# Changes to a minibinder against a Rhizobium fredii ProQ/FinO domain-containing protein

Target sequence, possibly one domain of the full protein: MPTAKQRKSPTELFQLLSAKWPAAFNAVEPKPLKIGILRDIRAGQHEMSEEELERALRVHTKTGKYLVSIVAGAPRVDLKGNPSGEVSEADAAGAKGILGARMARE

Starting binder, 66 residues: SEEERRQRELRKLVRKFRRIQRKLRRKGFSEEETKNILRGDMQSIRYIQPVDDEFVDEVFKELAKQ

The two are predicted to dock like this:
């Protein structure tokens, strides 16, 4: 019988991702992530549920440091840190939009 | 079918984003600010659900009709 596991915080979940894929997940110097990276994470680990991964990714990708990294033309990285797509102008405008909205709504 | 599923997902996301769009307009964000915030929300979704550029374009075309 599986026992109920203690739910991990988004910070704990991100630390697990960072330990396993440090080239992709670095909160100090974040890099733009590959579109659809959740599918790659699920293929490469089974310790975290899809719901836990979604929570961790949403928290990480909405941090100010991450959003600042979303600059047009910047490469996105896959789990190994290899280039996988680019940040579009629309994505960069979106990151600035989120950051600006936070400053206006304080 | 696959096309029916795509259309259901498109309608769901357009409805969600219209609700956000209306809230932002009521709070006084400009049309450009609102559009950019919604693009940021779309990017956040794409890490989890890898919808293609054509799907994204369709969502924003529908939102612009309002």
């Amino acid at each position: 019988m599986p026992t109920a596991k203690q739910r991990k915080s988004p910070t704990e979940l991100f630390q697990l991702l960072s330990a396993k894929w440090p080239a992709a997940f670095n909160a100090v110097e974040p890099k733009p992530l590959k579109i659809g990276i959740l599918r790659d994470i699920r293929a490469g680990q089974h310790e975290m549920s899809e719901e836990e991964l979604e929570r961790a990714l949403r928290v990480h990708t909405k941090t100010g440091k991450y959003l600042v990294s979303i600059v047009a033309g910047a490469p996105r990285v896959d789990l190994k840190g290899n280039p996988s797509g680019e940040v579009s102008e629309a994505d960069a405008a979106g990151a600035k939009g989120i950051l600006g909205a936070r400053m206006a709504r304080e | 079918s696959e096309e029916e599923r795509r259309q259901r997902e498109l309608r769901k996301l357009v409805r969600k984003f219209r609700r956000i769009q209306r809230k932002l307009r009521r709070k006084g964000f400009s049309e450009e600010e609102t559009k950019n915030i919604l693009r940021g929300d779309m990017q956040s979704i794409r890490y989890i659900q890898p919808v293609d550029d054509e799907f994204v374009d369709e969502v924003f075309k529908e939102l612009a009709k309002q």

The site on the target comprised a loop and the start of a helix (Leu33 to Arg39), helical residues from Glu54 to Tyr66, Arg76 on a strand, and a helix rich in alanine and glycine (Ala90 to Ala101). The binder faced it mainly with its second helix. All structures, gains, losses and neutral effects described here were computed, not measured. Each mutant was made from the best design so far, called the parent sequence, and compared with it.

## S44N

Binder Ser44, in the second helix, only grazed target Arg58, Thr61 and Lys62. The S44N mutant's predicted affinity was higher than that of the starting binder, and it became the parent sequence. Asn44 formed a hydrogen bond to target Thr61, probably because the longer amide reached a partner that serine could not. The gain came despite the loss of two contacts: binder Phe29 with target Arg105, and the salt bridge from binder Asp41 to target Lys62.

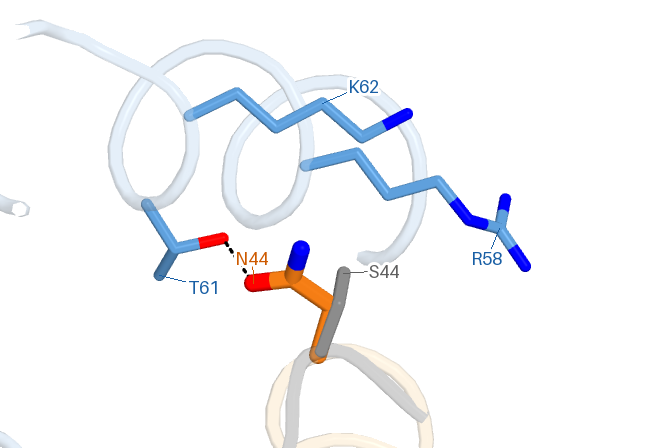
S44N, with the old side chain in gray, the new one in orange, and target Arg58, Thr61 and Lys62 in blue. Each close-up shows one of several predicted models, with close polar atoms joined by dashes; the description keeps to bonds found in a majority of the models.

## D41L

Binder Asp41 now made only a glancing contact with target Ile98. The modelling suggested that D41L may make the binder more potent than the parent sequence, and the change was kept. Leu41 packed against Ile98. A nonpolar side chain likely suited that hydrophobic neighbor better than a carboxylate without a salt bridge.

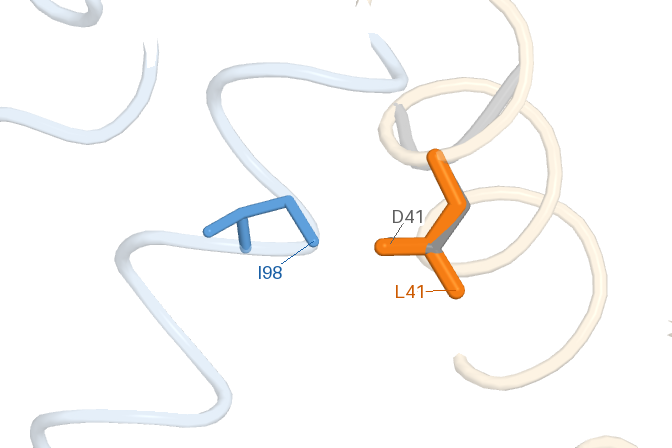
D41L beside target Ile98.

## M42L

Binder Met42, also in the second helix, had no consistent contact with the target. M42L was flagged in prediction as probably far looser than the parent sequence, and was dropped. Leu42 had no consistent contact either, so the interface did not explain the loss.

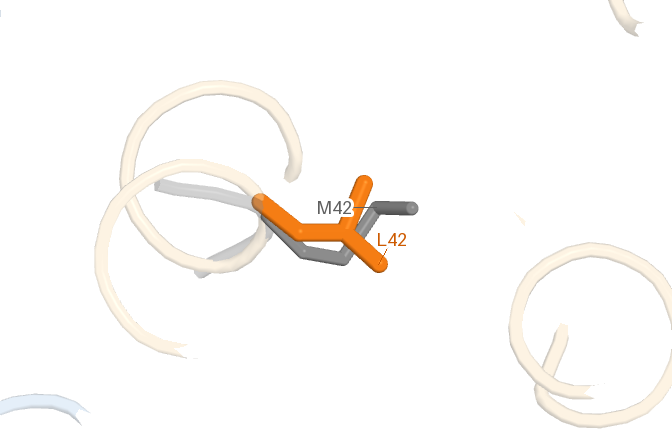
M42L, with no target residue near enough to be drawn.

## R39H

Binder Arg39 brushed target Ala90 and Gly94. R39H produced predicted binding about equivalent to that of the parent sequence, and was not adopted. His39 settled against Ala90, while binder Leu41 stopped packing on target Ile98. One small contact may have offset the other.

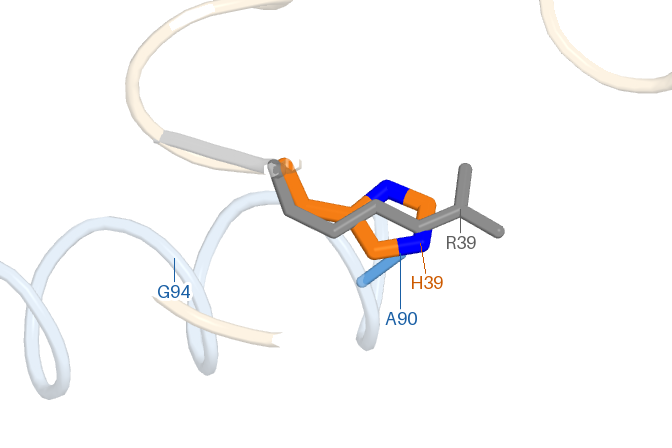
R39H near target Ala90 and Gly94.

## R39H/M42L/Q43T

This mutant combined R39H and M42L with a change at binder Gln43, which hydrogen-bonded to target Arg76 and lay against Asp91. Its computed affinity seemed about the same as that of the parent sequence, which stayed in place.

Binder His39 packed on target Ala90, and both His39 and Thr43 hydrogen-bonded to target Asp91. Binder Leu42 still had no steady contact. Position 43 lost its bond to target Arg76, and binder Asn44 its bond to Thr61. The new bonds may have compensated for these losses and for M42L, although the effects could not be separated.

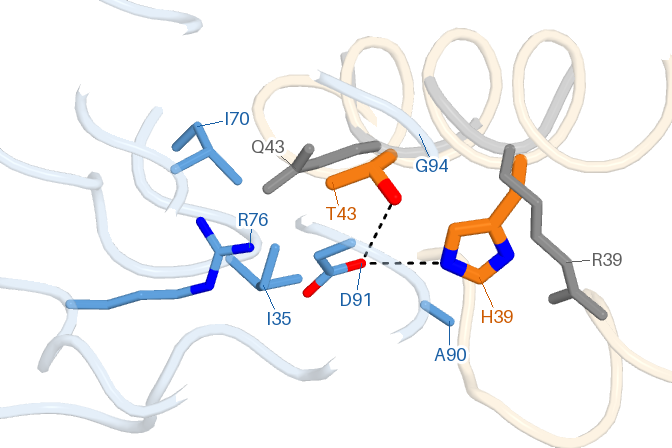
Q43T and R39H, with target residues including Arg76, Ala90 and Asp91.

## F29M/Q43Y/R46W

Binder Phe29, in a loop, rested on target Ala101, and binder Gln43 contacted Arg76 and Asp91. Binder Arg46 lay on target Ile35 and shared a backbone hydrogen bond with Gly36. F29M/Q43Y/R46W was predicted to render the binder far less potent than the parent sequence, and was discarded. The mutant could not be placed reliably on the target. Two bulky rings on the binding helix might have been hard to accommodate, but no single change could be blamed.

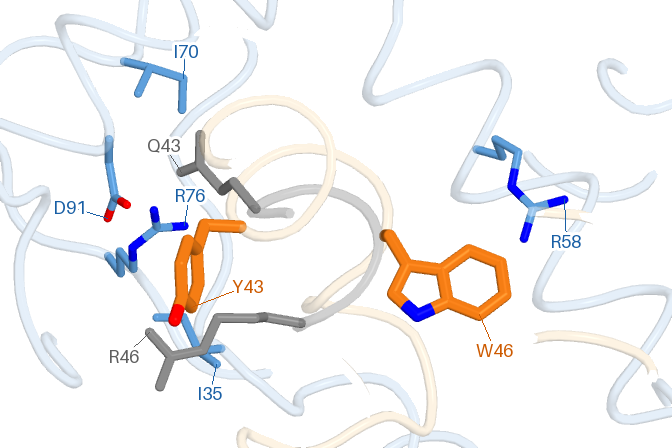
Q43Y and R46W, with target residues including Ile35, Arg76 and Asp91.

## N36S/Y47M/I48T

Binder Asn36 touched target Ala93, and binder Ile48 sat against Leu38, Glu54 and Arg58. Binder Tyr47 packed on target Leu33, Thr61 and Tyr66, hydrogen-bonded to Tyr66 and Arg76, and made backbone hydrogen bonds with target Ile37 and Leu38.

The prediction flagged N36S/Y47M/I48T as probably much looser than the parent sequence, and it was set aside. No dependable binding arrangement emerged. Losing the tyrosine's ring and hydroxyl along with some of the isoleucine's nonpolar bulk plausibly removed an anchor.

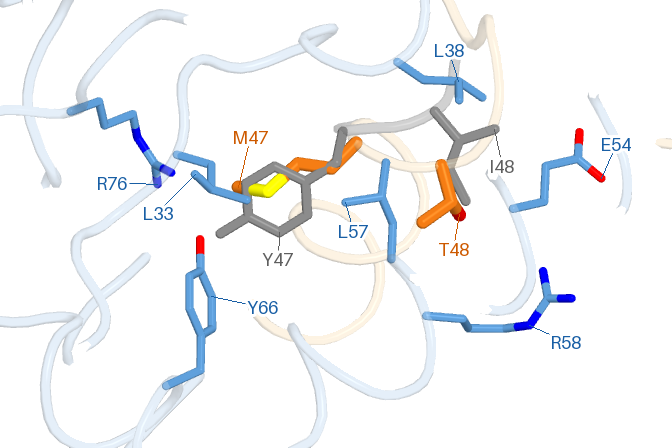
Y47M and I48T, with target residues including Leu33, Leu38, Tyr66 and Arg76.

## Y47I

Here binder Tyr47, with its packing and its hydrogen bonds to target Tyr66 and Arg76, was changed alone. Y47I produced far looser computed binding than the parent sequence, so tyrosine stayed.

Ile47 touched target Leu33, Ile35 and Thr61 and kept the backbone bond to target Ile37. The bonds to target Leu38, Tyr66 and Arg76 disappeared, as did the one from binder Asn44 to Thr61. Hydrophobic bulk alone was apparently insufficient in a pocket that offered both packing for a ring and partners for a hydroxyl.

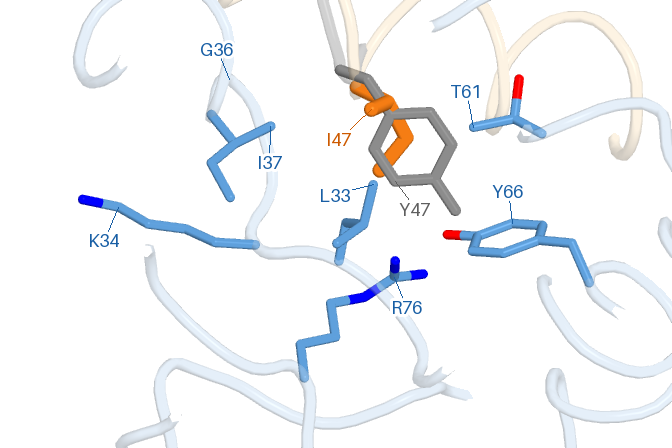
Y47I, with target residues including Leu33, Thr61, Tyr66 and Arg76.

## L41F/Q43Y/N44S

Binder Leu41 packed on target Ile98, while binder Gln43 and Asn44 hydrogen-bonded to target Arg76 and Thr61, respectively. The predicted affinity of L41F/Q43Y/N44S was far below that of the parent sequence, and the mutant was rejected.

Phe41 still met target Ile98 and Tyr43 lay on Ala90, but both hydrogen bonds were gone. Binder Tyr47 also lost its packing on target Leu33 and its bond to Tyr66, and binder Asn36 came away from Ala93. This disruption probably outweighed a new salt bridge from binder Arg46 to target Asp91.

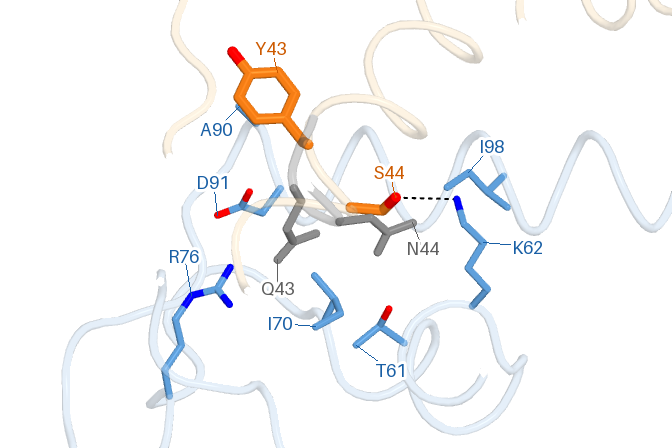
Q43Y and N44S, with target residues including Thr61, Arg76 and Ala90.

## N36D/R39H/V51Y

Binder Asn36 rested on target Ala93, binder Arg39 skimmed Ala90 and Gly94, and binder Val51, in a loop, had no lasting target contact. In the modelling, N36D/R39H/V51Y appeared more potent than the parent sequence, and all three changes were carried forward.

Asp36 remained on target Ala93, His39 packed on Ala90, and Tyr51 found no steady partner. Binder Leu41 eased off target Ile98. R39H alone had been neutral, suggesting a role for the other changes or the combination, but the contacts did not explain the gain.

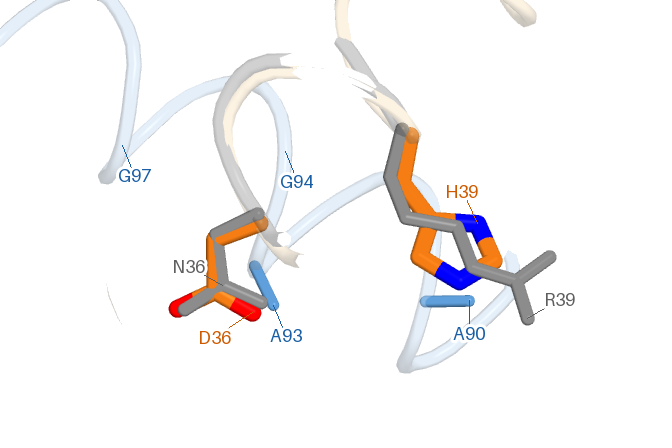
N36D and R39H along target Ala90, Ala93, Gly94 and Gly97.

## N44D

Binder Asn44 hydrogen-bonded to target Thr61. N44D was flagged as probably indistinguishable from the parent sequence in predicted binding, and asparagine was retained. Asp44 kept the bond and added a salt bridge to target Lys62, while binder Phe29 gained a contact with target Ala104. The cost of stripping water from the charges may have cancelled the benefit of pairing them.

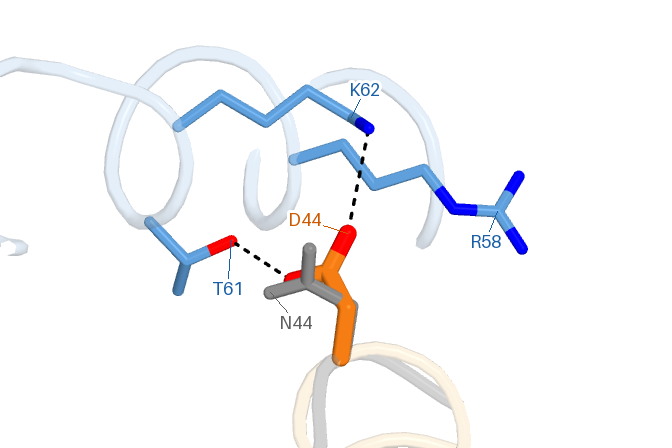
N44D with target Arg58, Thr61 and Lys62.

## G40M/Y47I/P50Q

Binder Gly40 lay lightly against target Gly94 and Ile98, and binder Tyr47 occupied its pocket. Binder Pro50, in the loop after the helix, packed on target Ile35 and Gly36. G40M/Y47I/P50Q gave much looser modelled binding than the parent sequence, and was not kept.

Met40 contacted target Ile70, Asp91, Gly94, Ala95 and Ile98, and Gln50 lay on target Arg39. However, Ile47 lacked the tyrosine's bonds to target Tyr66 and Arg76, and binder Gln43 lost its own bond to Arg76. Y47I had already been costly alone, so the share of the other changes was unclear.

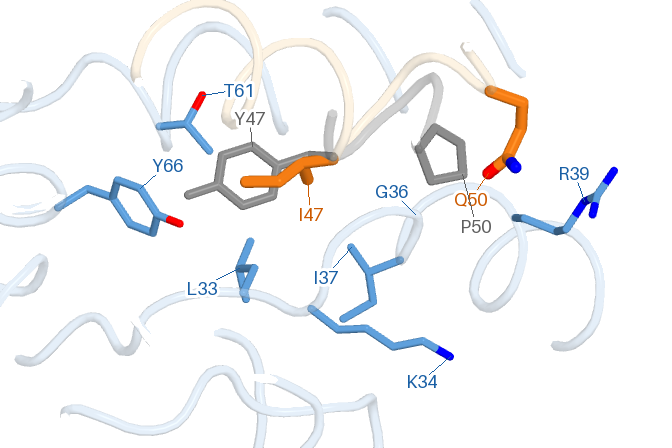
Y47I and P50Q, with target residues including Leu33, Gly36, Arg39 and Tyr66.

## G40Q

This change put a side chain on binder Gly40, which just reached target Gly94 and Ile98. The mutant's computed affinity was much lower than that of the parent sequence, so glycine remained.

Gln40 packed on Ile98, but binder Phe29, Asp36 and Ile37 lost their respective contacts with target Ala101, Ala93 and Gly97. New contacts, including a hydrogen bond from binder Gln49 to target Arg39, did not compensate. The added bulk probably shifted two closely fitted helices against each other.

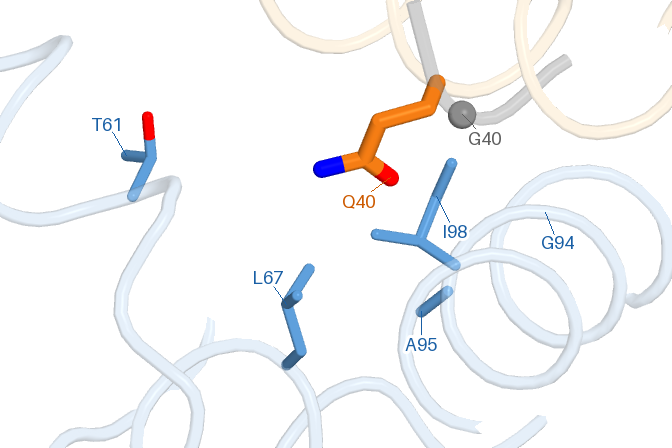
G40Q, with target residues including Gly94, Ala95 and Ile98.

## L41M

By this point binder Leu41 only grazed target Ile98. L41M was predicted to leave the binder about as potent as the parent sequence, and was not taken up. Met41 made the same faint contact, suggesting that either flexible nonpolar side chain could serve.

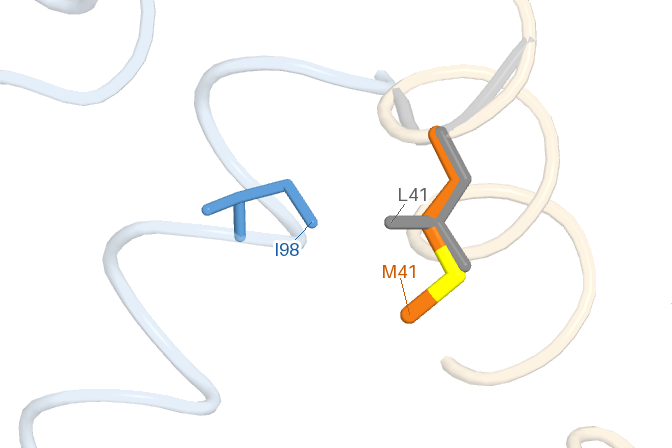
L41M beside target Ile98.

## G40S/N44A/I48T

Binder Gly40 faced target Gly94 and Ile98, binder Asn44 bonded to Thr61, and binder Ile48 lay on Leu38 and Glu54. G40S/N44A/I48T was flagged in the modelling as probably far looser than the parent sequence, and was dropped.

Ser40 pressed on target Ile98, Ala44 had no stable contact, and Thr48 kept only Leu38. As with G40Q, binder Phe29 and Ile37 left target Ala101 and Gly97. This hinted that even serine crowded position 40, though any of the three changes could have contributed.

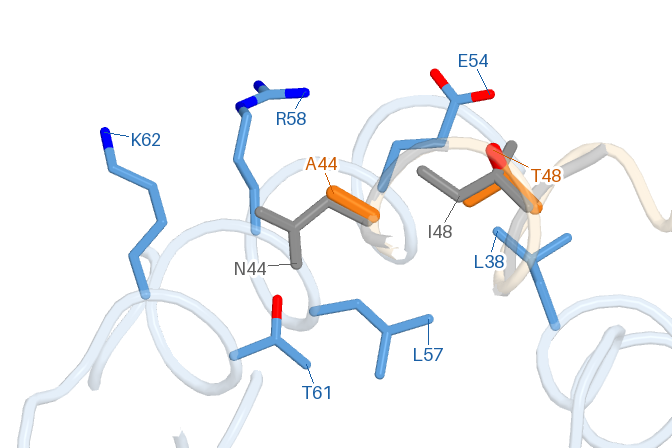
I48T and N44A, with target residues including Leu38, Glu54 and Thr61.

## D36G

Binder Asp36 packed against target Ala93. D36G produced far looser predicted binding than the parent sequence, and aspartate was kept. Gly36 scarcely reached target Ala93 and Gly94, and binder His39 lost its packing on Ala90, although binder Tyr47 gained a contact with target Ile35. Glycine likely cost packing surface and may also have made the helix less stable.

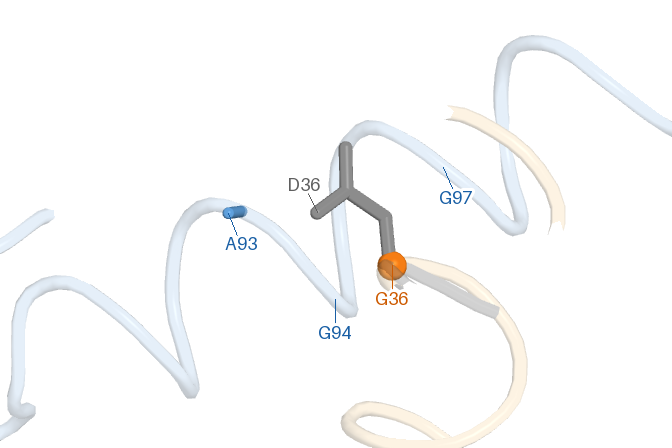
D36G near target Ala93, Gly94 and Gly97.

## Q49E

Binder Gln49, in the loop, made no persistent target contact. The Q49E mutant's predicted affinity seemed about the same as that of the parent sequence, which was left unchanged. Glu49 formed no steady contact either, even with nearby target Arg39, so it probably stayed exposed to solvent.

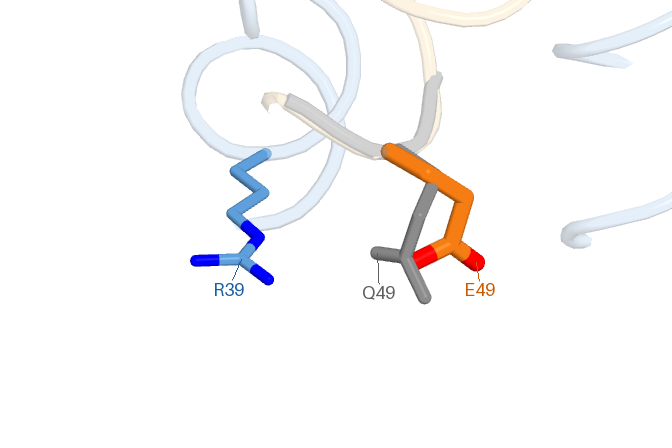
Q49E near target Arg39.

## H39N/Q43E/P50D

Binder His39 lay on target Ala90, binder Gln43 contacted Arg76 and Asp91, and binder Pro50 rested on Ile35 and Gly36. H39N/Q43E/P50D was computed to make the binder much less potent than the parent sequence, and was rejected.

Glu43 and Asp50 formed salt bridges with target Arg76 and Arg39, respectively, but Glu43 also brought its negative charge close to target Asp91. Binder Asn39 hardly touched Ala90, and binder Asn44 lost its bond to Thr61. Repulsion and lost contacts may together have outweighed the salt bridges.

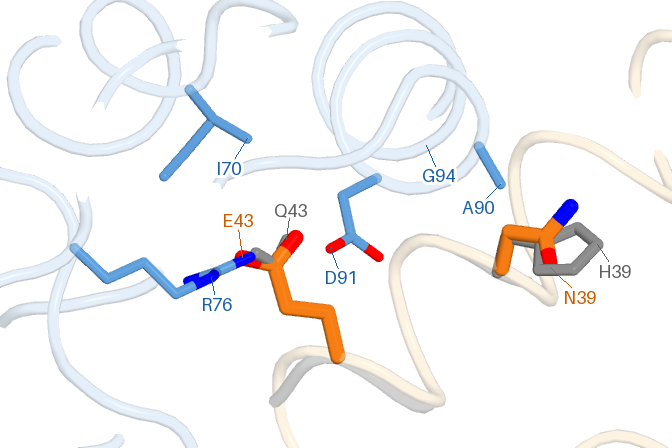
Q43E and H39N, with target residues including Arg76, Ala90 and Asp91.

## The final design: N36D/R39H/D41L/S44N/V51Y

Best sequence overall: SEEERRQRELRKLVRKFRRIQRKLRRKGFSEEETKDILHGLMQNIRYIQPYDDEFVDEVFKELAKQ

This design was predicted to bind far better than the starting binder, and its interface was modelled with confidence.

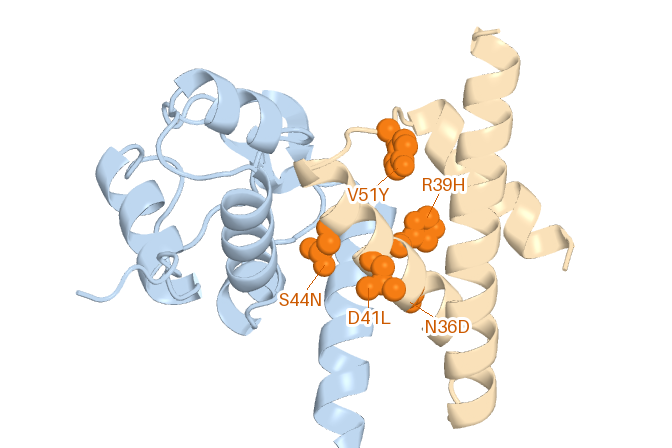
The final complex, with the target in pale blue, the binder in pale orange, and side chains that differ from the start as orange spheres.

## What the predictions favored

The predictions favored an anchor around binder Tyr47, whose ring and hydroxyl suited the pocket formed by target Leu33, Thr61, Tyr66 and Arg76. The backbone of binder residues 46 and 47 paired with target Gly36 to Leu38. Binder Arg46, Ile48 and Pro50 supplied the surrounding packing, though none was changed alone.

Binder position 44 favored asparagine or aspartate, either able to hydrogen-bond to target Thr61. Position 43 appeared to suit a neutral polar side chain, such as glutamine, between target Arg76 and Asp91. Against the target's Ala90 to Ala101 helix, the favored binder had glycine at 40, leucine or methionine at 41, and a side chain such as aspartate at 36 to meet Ala93.

The predictions argued against isoleucine at binder position 47, added bulk at 40, glycine at 36 and, for unexplained reasons, M42L on its own. Tyrosine or glutamate at 43 appeared only in combinations that fared badly. Extra salt bridges brought no predicted gain in any mutant that formed them.